# Substitutions in an antibody Fv against a Blastopirellula ferredoxin subunit

The target is the anthranilate 1,2-dioxygenase ferredoxin subunit from Blastopirellula: MFVPLARREDLLPHEVLFRVCGEEWIGLYQLGGQVFAIDARCPHAGALLTRGEVCDGVLSCPIHHWRFRLSDGKYLDEDAPRHDLRMFPIRVVDGQIEVDLPEA

The starting Fv, numbered sequentially along each chain: VH: EVKLQESGAELVKPGASVKLSCKASGYTFTDYTIDWVKQRPGQGLEWIGNIYPEDGYTNYNEKFKNKATLTVDTSSSTAYMQLSSLTSDDSAVYYCARTNDDLEGENFLTMDFWGQGTSVTVSS VL: DIVMTQSQKFMSTSVGDRVSITCKASQNISEVLSWYQQKPGKSPKPLIYWASKRFTGVPDRFTGSRSGTDFTLTISNVQSEDLADYFCEQGVKLPDTFGAGTKLELK

In silico complex, binder last:
């Protein structure tokens, strides 16, 4: 179900927006003008990924340095798809970022 | 009893360096981060950075990235902060504090125990 | 950086009063907001986490609440030991940031 979580204009370059919706913790990022929504919980130890550094489209977990490509959530430190970061589908409608979240 | 014991007050000259210590006891040192916070008289609190004792990984406030260096010695359960190239703007009380970064735990992202503070005075 | 704004630097009160200290975040941080108390010459002590949950040992007269990006620490039946500085803090994005503080003073 698509849920409006932020205005597109509020997501500035090099910033992240943090949202909690039900049991979902969401980080909203932009990369090259395109918006991405991630599960803000690191799949390793549950660290809050919105506290992590982003460099050249790669998000680094603030605890154990796990690295994820923001565009698709791919875990980059080894070939281990089970460690990929969960991503949420998004759309921008009338200046709103809507995110496809599981129904409560 | 959880306790963070900071080193004693420092009176230093401009341009020098100082290394502050924060000795932890009463808990498993590697289970929590150590955060460092600056407080100048009449001003608010500024987060300097934190360190994860398990692997020594650090995060710095950009404002302090060229000022502060955070380290730990896990064998003595002690965190350190070195402040370099001191100026009068560095005169402050410096706190260490423990933070729970476990999303499932109580007190998430809150500094639940603080040291007593170390006063640093930079004078010519 | 996320800016935490405490618009009132000082608040005057009397023992037994009810006071509310406010803090506004520059963006939505959900409920991930902490409140701290600091008495003169002492280190800060935590009061509230998750916007509204009290730390162990914090009296019931301290309550926290949220409305959007506006957070409120309410002290009912103010006691003389409650006269202190109060700071809010967010940690959802580094650097962690604090409000400038509100000093609660006796009239």

All structures and binding outcomes here are predictions, with no experimental measurement behind them.

## VH Asp101Trp

VH Asp101, in CDR-H3, rests against target Ile63. Replacing it with tryptophan is predicted to improve binding, and the variant becomes the incumbent, the best design so far. The indole reaches target Ala45, Ala47 and His64 as well as Ile63, and VH Leu103 gains a backbone hydrogen bond with target Gly46. A broad ring probably suits this largely nonpolar patch better than a short carboxylate.

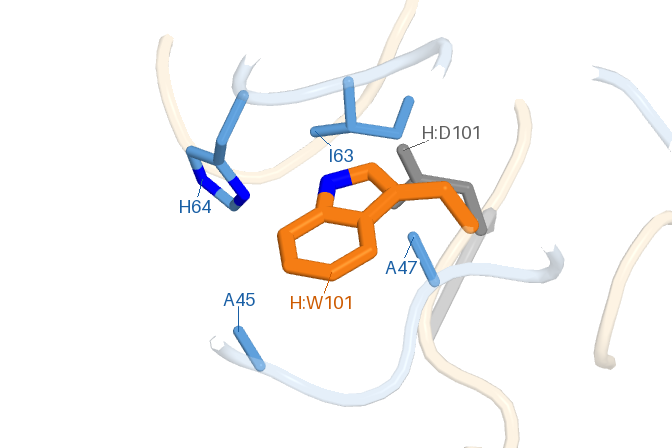
VH Asp101Trp beside target Ala45, Ala47, Ile63 and His64, with the old side chain gray, the new one orange and target residues blue. The close-ups each come from a single predicted structure, whose polar contacts are dashed; the discussion ignores those that don't recur across predictions.

## VH Tyr57Asn and VL Asp96Trp

VH Tyr57 lies against target Pro62 and His65, while VL Asp96 forms a salt bridge with target Arg51. The pair of substitutions brings a large predicted loss. The complex cannot be modelled with confidence, so the new contacts are unknown. Removing either the ring or the charge could be responsible.

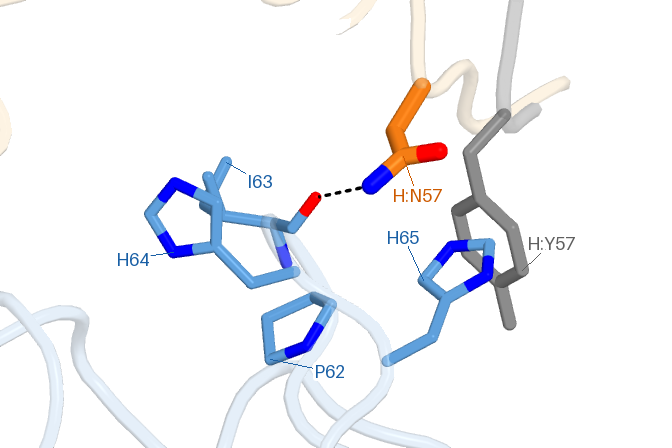
VH Tyr57Asn near target Pro62, Ile63, His64 and His65.

## VH Tyr57Arg and VL Ser30Arg

Arginines replace VH Tyr57, next to target Pro62 and His65, and VL Ser30, next to target Val20. The modelled interaction gets much weaker. VH Arg57 hydrogen-bonds to His65 but leaves Pro62, and VL Arg30 bonds to the Val20 backbone. These bonds may not repay the cost of confining two flexible, charged side chains.

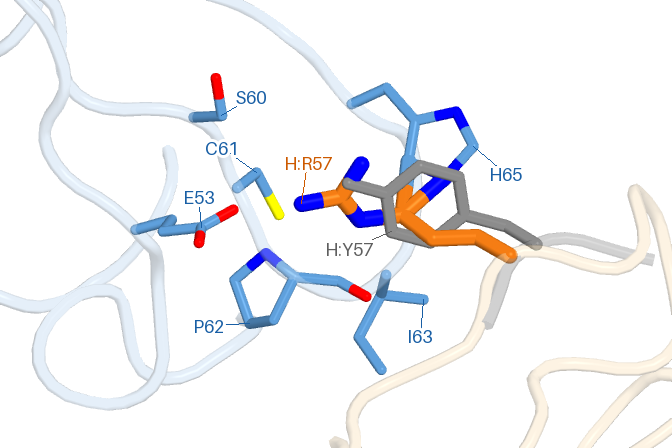
VH Tyr57Arg near target Pro62, Ile63 and His65.

## VH Thr33Ser

VH Thr33, in CDR-H1, only grazes target Ile63. The serine variant is inferior by the score. Serine makes no lasting target contact, although VH Glu54 gains a hydrogen bond to target His64. The missing methyl may have supported nearby packing, but the contacts do not settle this.

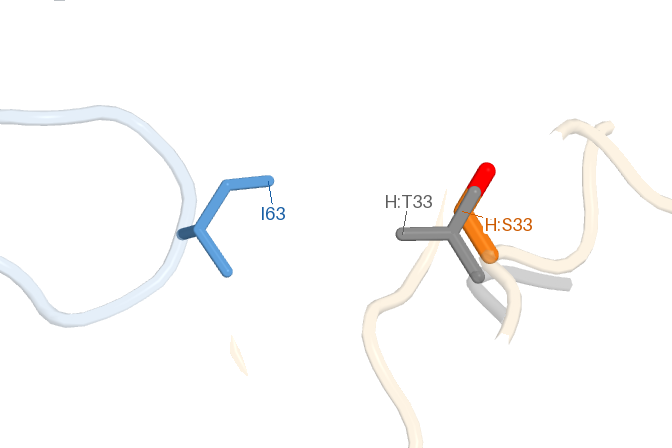
VH Thr33Ser beside target Ile63.

## VH Leu103Trp and VH Leu109Ser

VH Leu103 touches target Trp25, Arg41, Gly46, Ala47 and Leu48, and VH Leu109 leans on target Arg51. With both replaced, the modelled interface deteriorates. VH Trp103 adds a hydrogen bond to the Gly46 backbone but gives up Ala47 and Leu48, while VH Ser109 scarcely reaches Arg51. Reduced nonpolar contact at either site could explain the result.

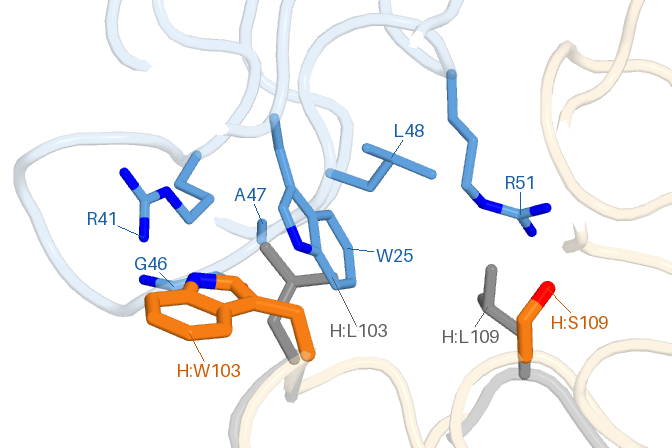
VH Leu103Trp and VH Leu109Ser with target Trp25, Arg41, Gly46, Ala47, Leu48 and Arg51.

## VL Lys93Tyr

VL Lys93, in CDR-L3, contacts target Val16 and forms a salt bridge with target Glu15. Tyrosine here is predicted to impair binding. It spreads over target Val16, Leu17 and Phe18 and bonds to the Phe18 backbone. However, the salt bridge disappears, as does the backbone hydrogen bond from VL Val92 to target Thr50, and these losses may outweigh the added surface.

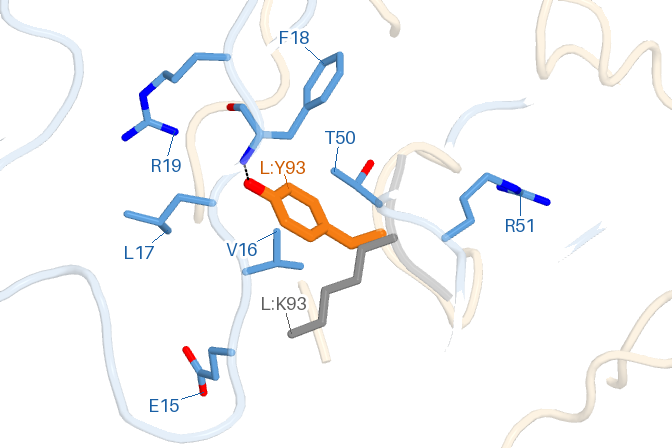
VL Lys93Tyr near target Glu15, Val16, Leu17, Phe18 and Thr50.

## VL Gly91Ala

VL Gly91 hydrogen-bonds through its backbone to target Arg51. Alanine gives a predicted gain and is carried forward in the new incumbent. The bond persists and VL Trp50 picks up target Val20, although VH Leu103 and VH Phe108 shed some packing. The contacts offer no clear explanation, but the methyl may steady CDR-L3 in a shape that suits Arg51.

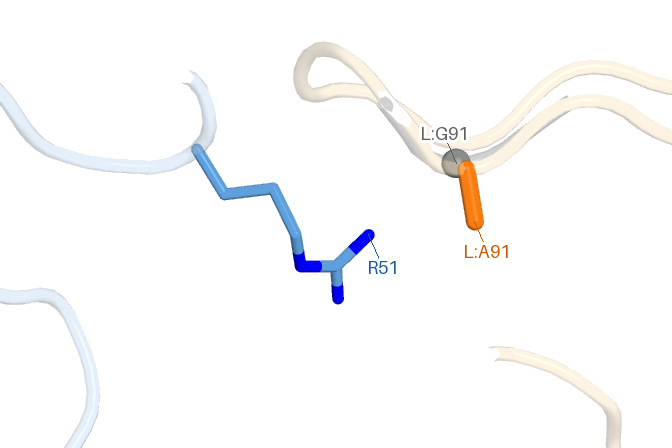
VL Gly91Ala beside target Arg51.

## VH Leu109Glu

Glutamate replaces VH Leu109, which sits against target Arg51. The modelled interaction gets weaker. VH Glu109 forms a salt bridge with Arg51, while VL Val92 loses touch with target Leu48. Because VL Asp96 already pairs with this arginine, a second carboxylate may add too little to offset its loss of surrounding water.

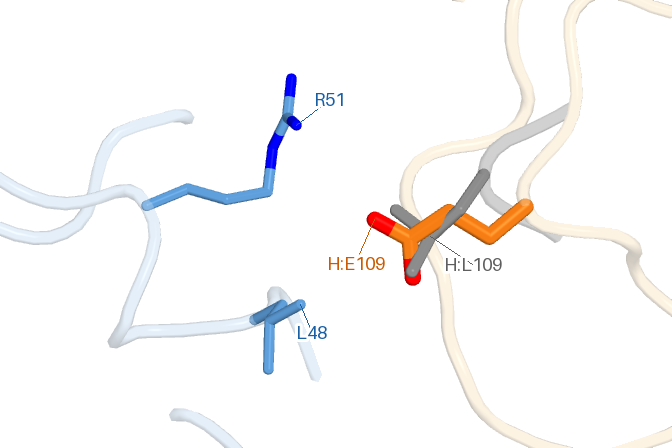
VH Leu109Glu near target Leu48 and Arg51.

## VH Asp55Asn and VH Leu103Pro

VH Asp55 hydrogen-bonds to target His65. VH Leu103 now contacts target Trp25 and Leu48 and shares a backbone hydrogen bond with target Gly46. The double variant is superior by the score and becomes the incumbent.

VH Asn55 bonds to the backbone of target Ile63, and VH Pro103 nestles against Trp25 and Gly46 without the former hydrogen bond. Elsewhere, VL Gln27 gains a bond to the target Val16 backbone, VL Ser30 shifts from target Val20 to Phe18, and VH Tyr52 loses a bond to target His64. Asparagine can donate a hydrogen bond where aspartate cannot, and proline may stiffen CDR-H3, but neither can be credited alone.

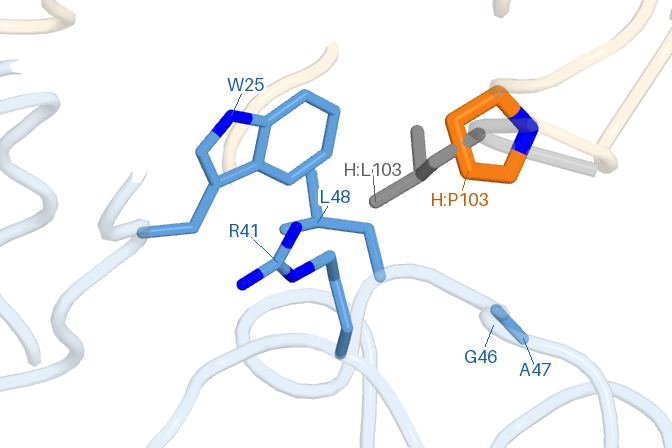
VH Leu103Pro with target Trp25, Gly46 and Leu48.

## VL Ser30Val and VL Leu94Glu

VL Ser30 touches target Phe18, and VL Leu94 lies along target Arg51. Changing both produces a predicted loss. VL Val30 extends to target Arg19 and Val20, and VL Glu94 adds a salt bridge with Arg51. Another acid near this arginine may again be costly, though the valine could also be responsible.

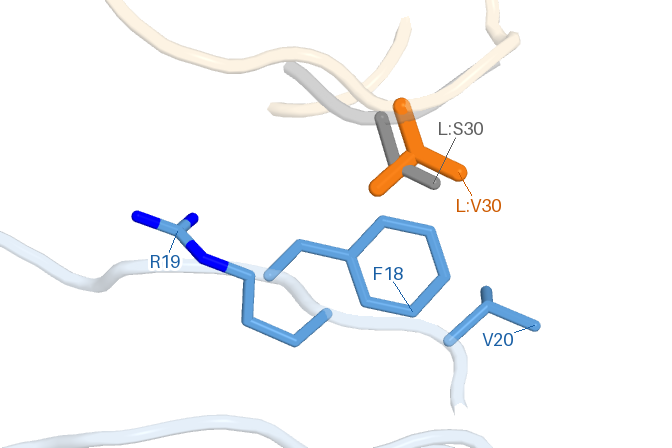
VL Ser30Val beside target Phe18, Arg19 and Val20.

## VH Trp101Phe and VH Leu109Tyr

VH Trp101 covers target Ala45, Ala47, Ile63 and His64, and VH Leu109 contacts target Arg51. This combination is predicted to impair binding. VH Phe101 retains only Ile63, whereas VH Tyr109 keeps Arg51 and adds packing and a hydrogen bond to the backbone of target Leu48. The smaller ring's reduced reach is a plausible cause, although the tyrosine's effect is not separated.

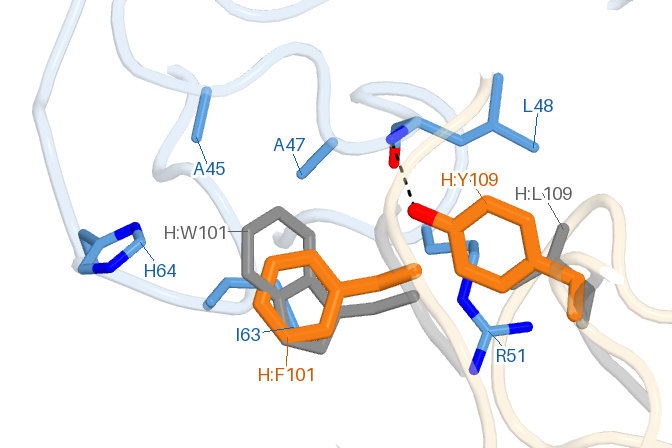
VH Trp101Phe and VH Leu109Tyr with target Ala45, Ala47, Leu48, Arg51, Ile63 and His64.

## VL Lys93Arg and VL Asp96Arg

VL Lys93 rests on target Val16, and VL Asp96 pairs with target Arg51. With arginine at both positions, the modelled interface deteriorates sharply. No reliable binding geometry emerges. Charge reversal opposite Arg51 is a likely cause, and both variants that remove VL Asp96 share this uncertainty, though each carries a second substitution.

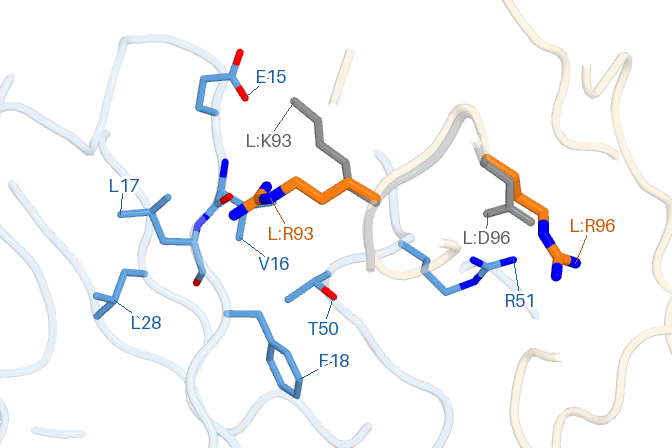
VL Lys93Arg and VL Asp96Arg, superimposed on the incumbent's pose, near target Glu15, Val16 and Arg51.

## VL Ala91Gln and VL Leu94Ser

VL Ala91 holds target Arg51 by a backbone hydrogen bond, and VL Leu94 presses against the same residue. The variant is inferior by the score. VL Gln91 keeps that bond and adds one from its side chain, but VL Ser94 hardly meets Arg51, and VL Gln27 loses its bond to target Val16. The extra polar contact may be a poor exchange for leucine's nonpolar cover.

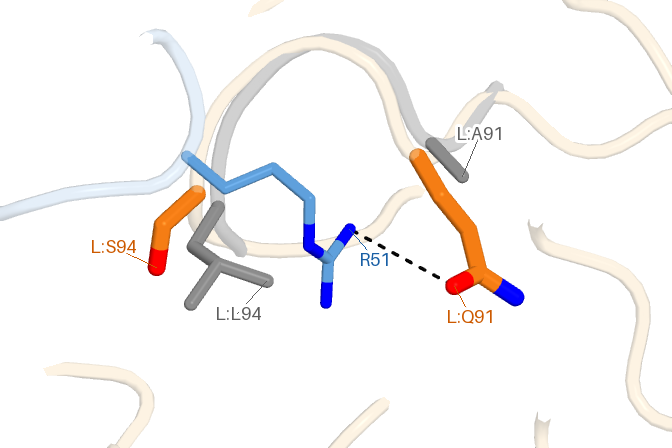
VL Ala91Gln and VL Leu94Ser around target Arg51.

## VL Lys93Asn

Asparagine takes the place of VL Lys93, which contacts target Val16. The predicted loss is large. VL Asn93 hydrogen-bonds to the Val16 backbone instead of packing against the residue. Like tyrosine, it removes a flexible, positive side chain near target Glu15. That may matter, but the incumbent shows no salt bridge there, and the contacts leave the size of the loss unexplained.

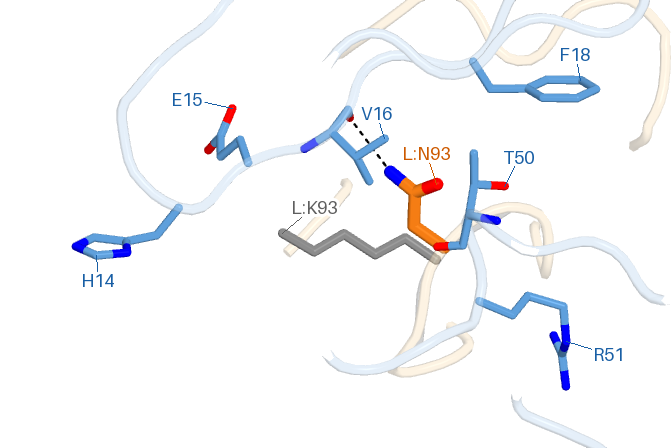
VL Lys93Asn near target His14, Glu15, Val16 and Phe18.

## VL Ser30Leu and VL Val92Ala

VL Ser30 and VL Val92 both touch target Phe18, and the valine's backbone bonds to target Thr50. Together the substitutions make the modelled interaction much weaker. VL Leu30 spans target Phe18, Arg19 and Val20, but VL Ala92 loses both Phe18 and the hydrogen bond, only brushing Thr50 and Arg51. A loosened CDR-L3 is a plausible cause, though the leucine may contribute.

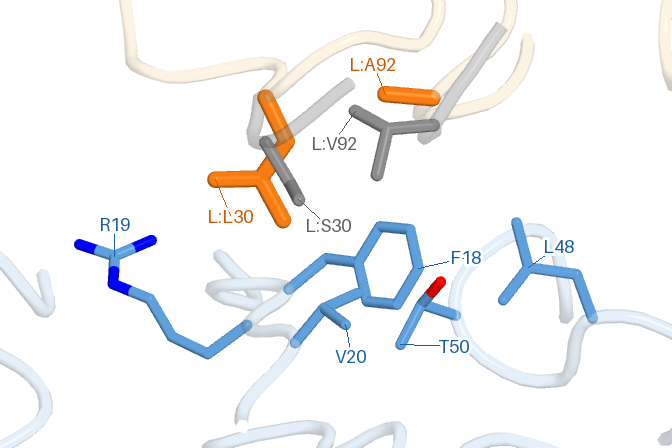
VL Ser30Leu and VL Val92Ala with target Phe18, Arg19, Val20 and Thr50.

## VH Asn50His

VH Asn50, in CDR-H2, makes only marginal contact with target Arg51. Histidine leaves predicted binding essentially unchanged, and the incumbent stays. The ring skims Arg51 and target Pro62, apparently engaging neither closely enough to matter.

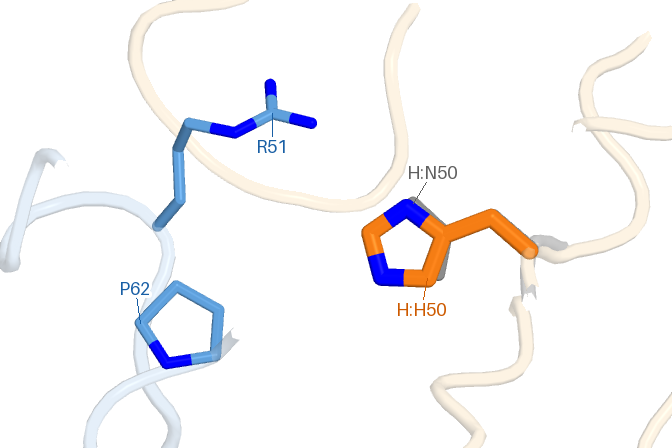
VH Asn50His near target Arg51 and Pro62.

## VH Trp101Pro

Proline replaces VH Trp101, which spans target Ala45, Ala47, Ile63 and His64. The modelled interface deteriorates. Only the Ile63 contact remains, as with aspartate and phenylalanine. This single substitution supports the inference that the indole's value lies in its reach across the patch.

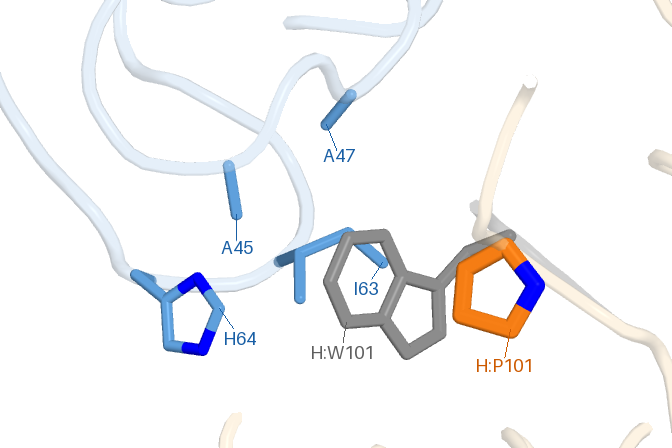
VH Trp101Pro beside target Ala45, Ala47, Ile63 and His64.

## VH Tyr52Phe and VH Leu109Asp

VH Tyr52 lies against target Ile63 and His64, and VH Leu109 against target Arg51. The result is a predicted loss. VH Phe52 keeps only Ile63, VH Asp109 forms a salt bridge with Arg51, and VL Gln27 loses its bond to target Val16. The aspartate probably carries the same cost as glutamate at this position, and the missing hydroxyl may add to it.

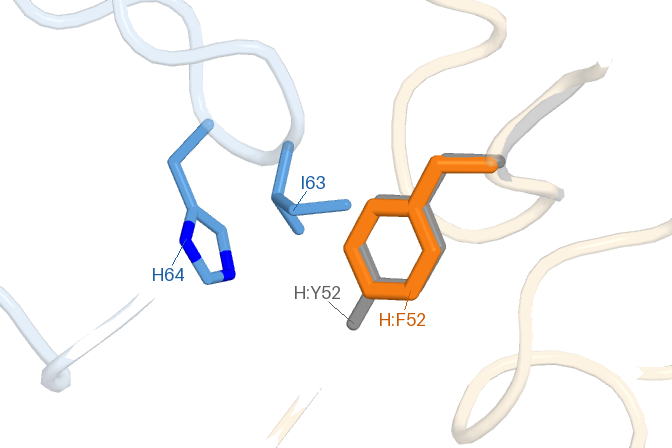
VH Tyr52Phe beside target Ile63 and His64.

## The resulting design

The best design overall carries VH Asp55Asn, VH Asp101Trp, VH Leu103Pro and VL Gly91Ala. It is far superior to the starting Fv by the score, and its interface is modelled with confidence.

Its sequences are: VH: EVKLQESGAELVKPGASVKLSCKASGYTFTDYTIDWVKQRPGQGLEWIGNIYPENGYTNYNEKFKNKATLTVDTSSSTAYMQLSSLTSDDSAVYYCARTNWDPEGENFLTMDFWGQGTSVTVSS VL: DIVMTQSQKFMSTSVGDRVSITCKASQNISEVLSWYQQKPGKSPKPLIYWASKRFTGVPDRFTGSRSGTDFTLTISNVQSEDLADYFCEQAVKLPDTFGAGTKLELK

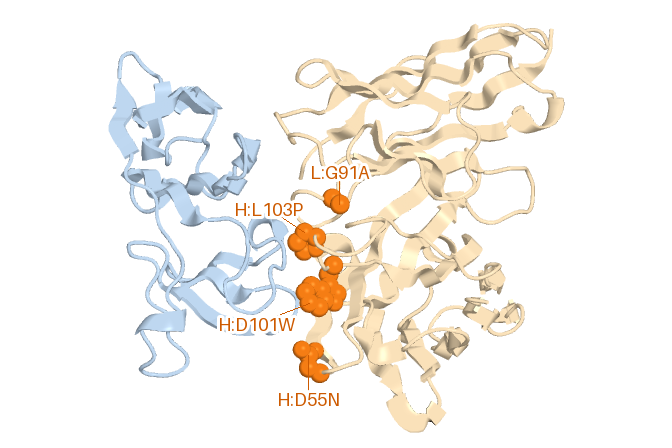
The whole final complex, with the target pale blue, the binder pale orange and side chains that differ from the start as orange spheres.

## What the predictions favor against this target

On the target loops bearing Ala45, Ala47, Ile63 and His64, the predictions favor tryptophan at VH 101, since smaller side chains reach only Ile63. Tyrosines at VH 52 and VH 57 cover target Ile63 to His65, although their replacements appear only in double variants. Asparagine at VH 55 and proline at VH 103 are favored as a pair, with the proline joining VH Phe108 and VL Trp50 against target Trp25.

Around target Arg51, the preferred arrangement is a single acid at VL 96, a backbone hydrogen bond from alanine at VL 91, and leucines at VH 109 and VL 94. Toward target Val16, Phe18 and Thr50, the models favor keeping VL Lys93 and VL Val92.

The predictions argue against adding acids around target Arg51, removing its existing partner, or trimming VH Thr33. Enlarging VL Ser30 brings no gain in any combination tried. A new hydrogen bond or salt bridge is not enough to improve predicted binding, particularly when it comes at the expense of established packing.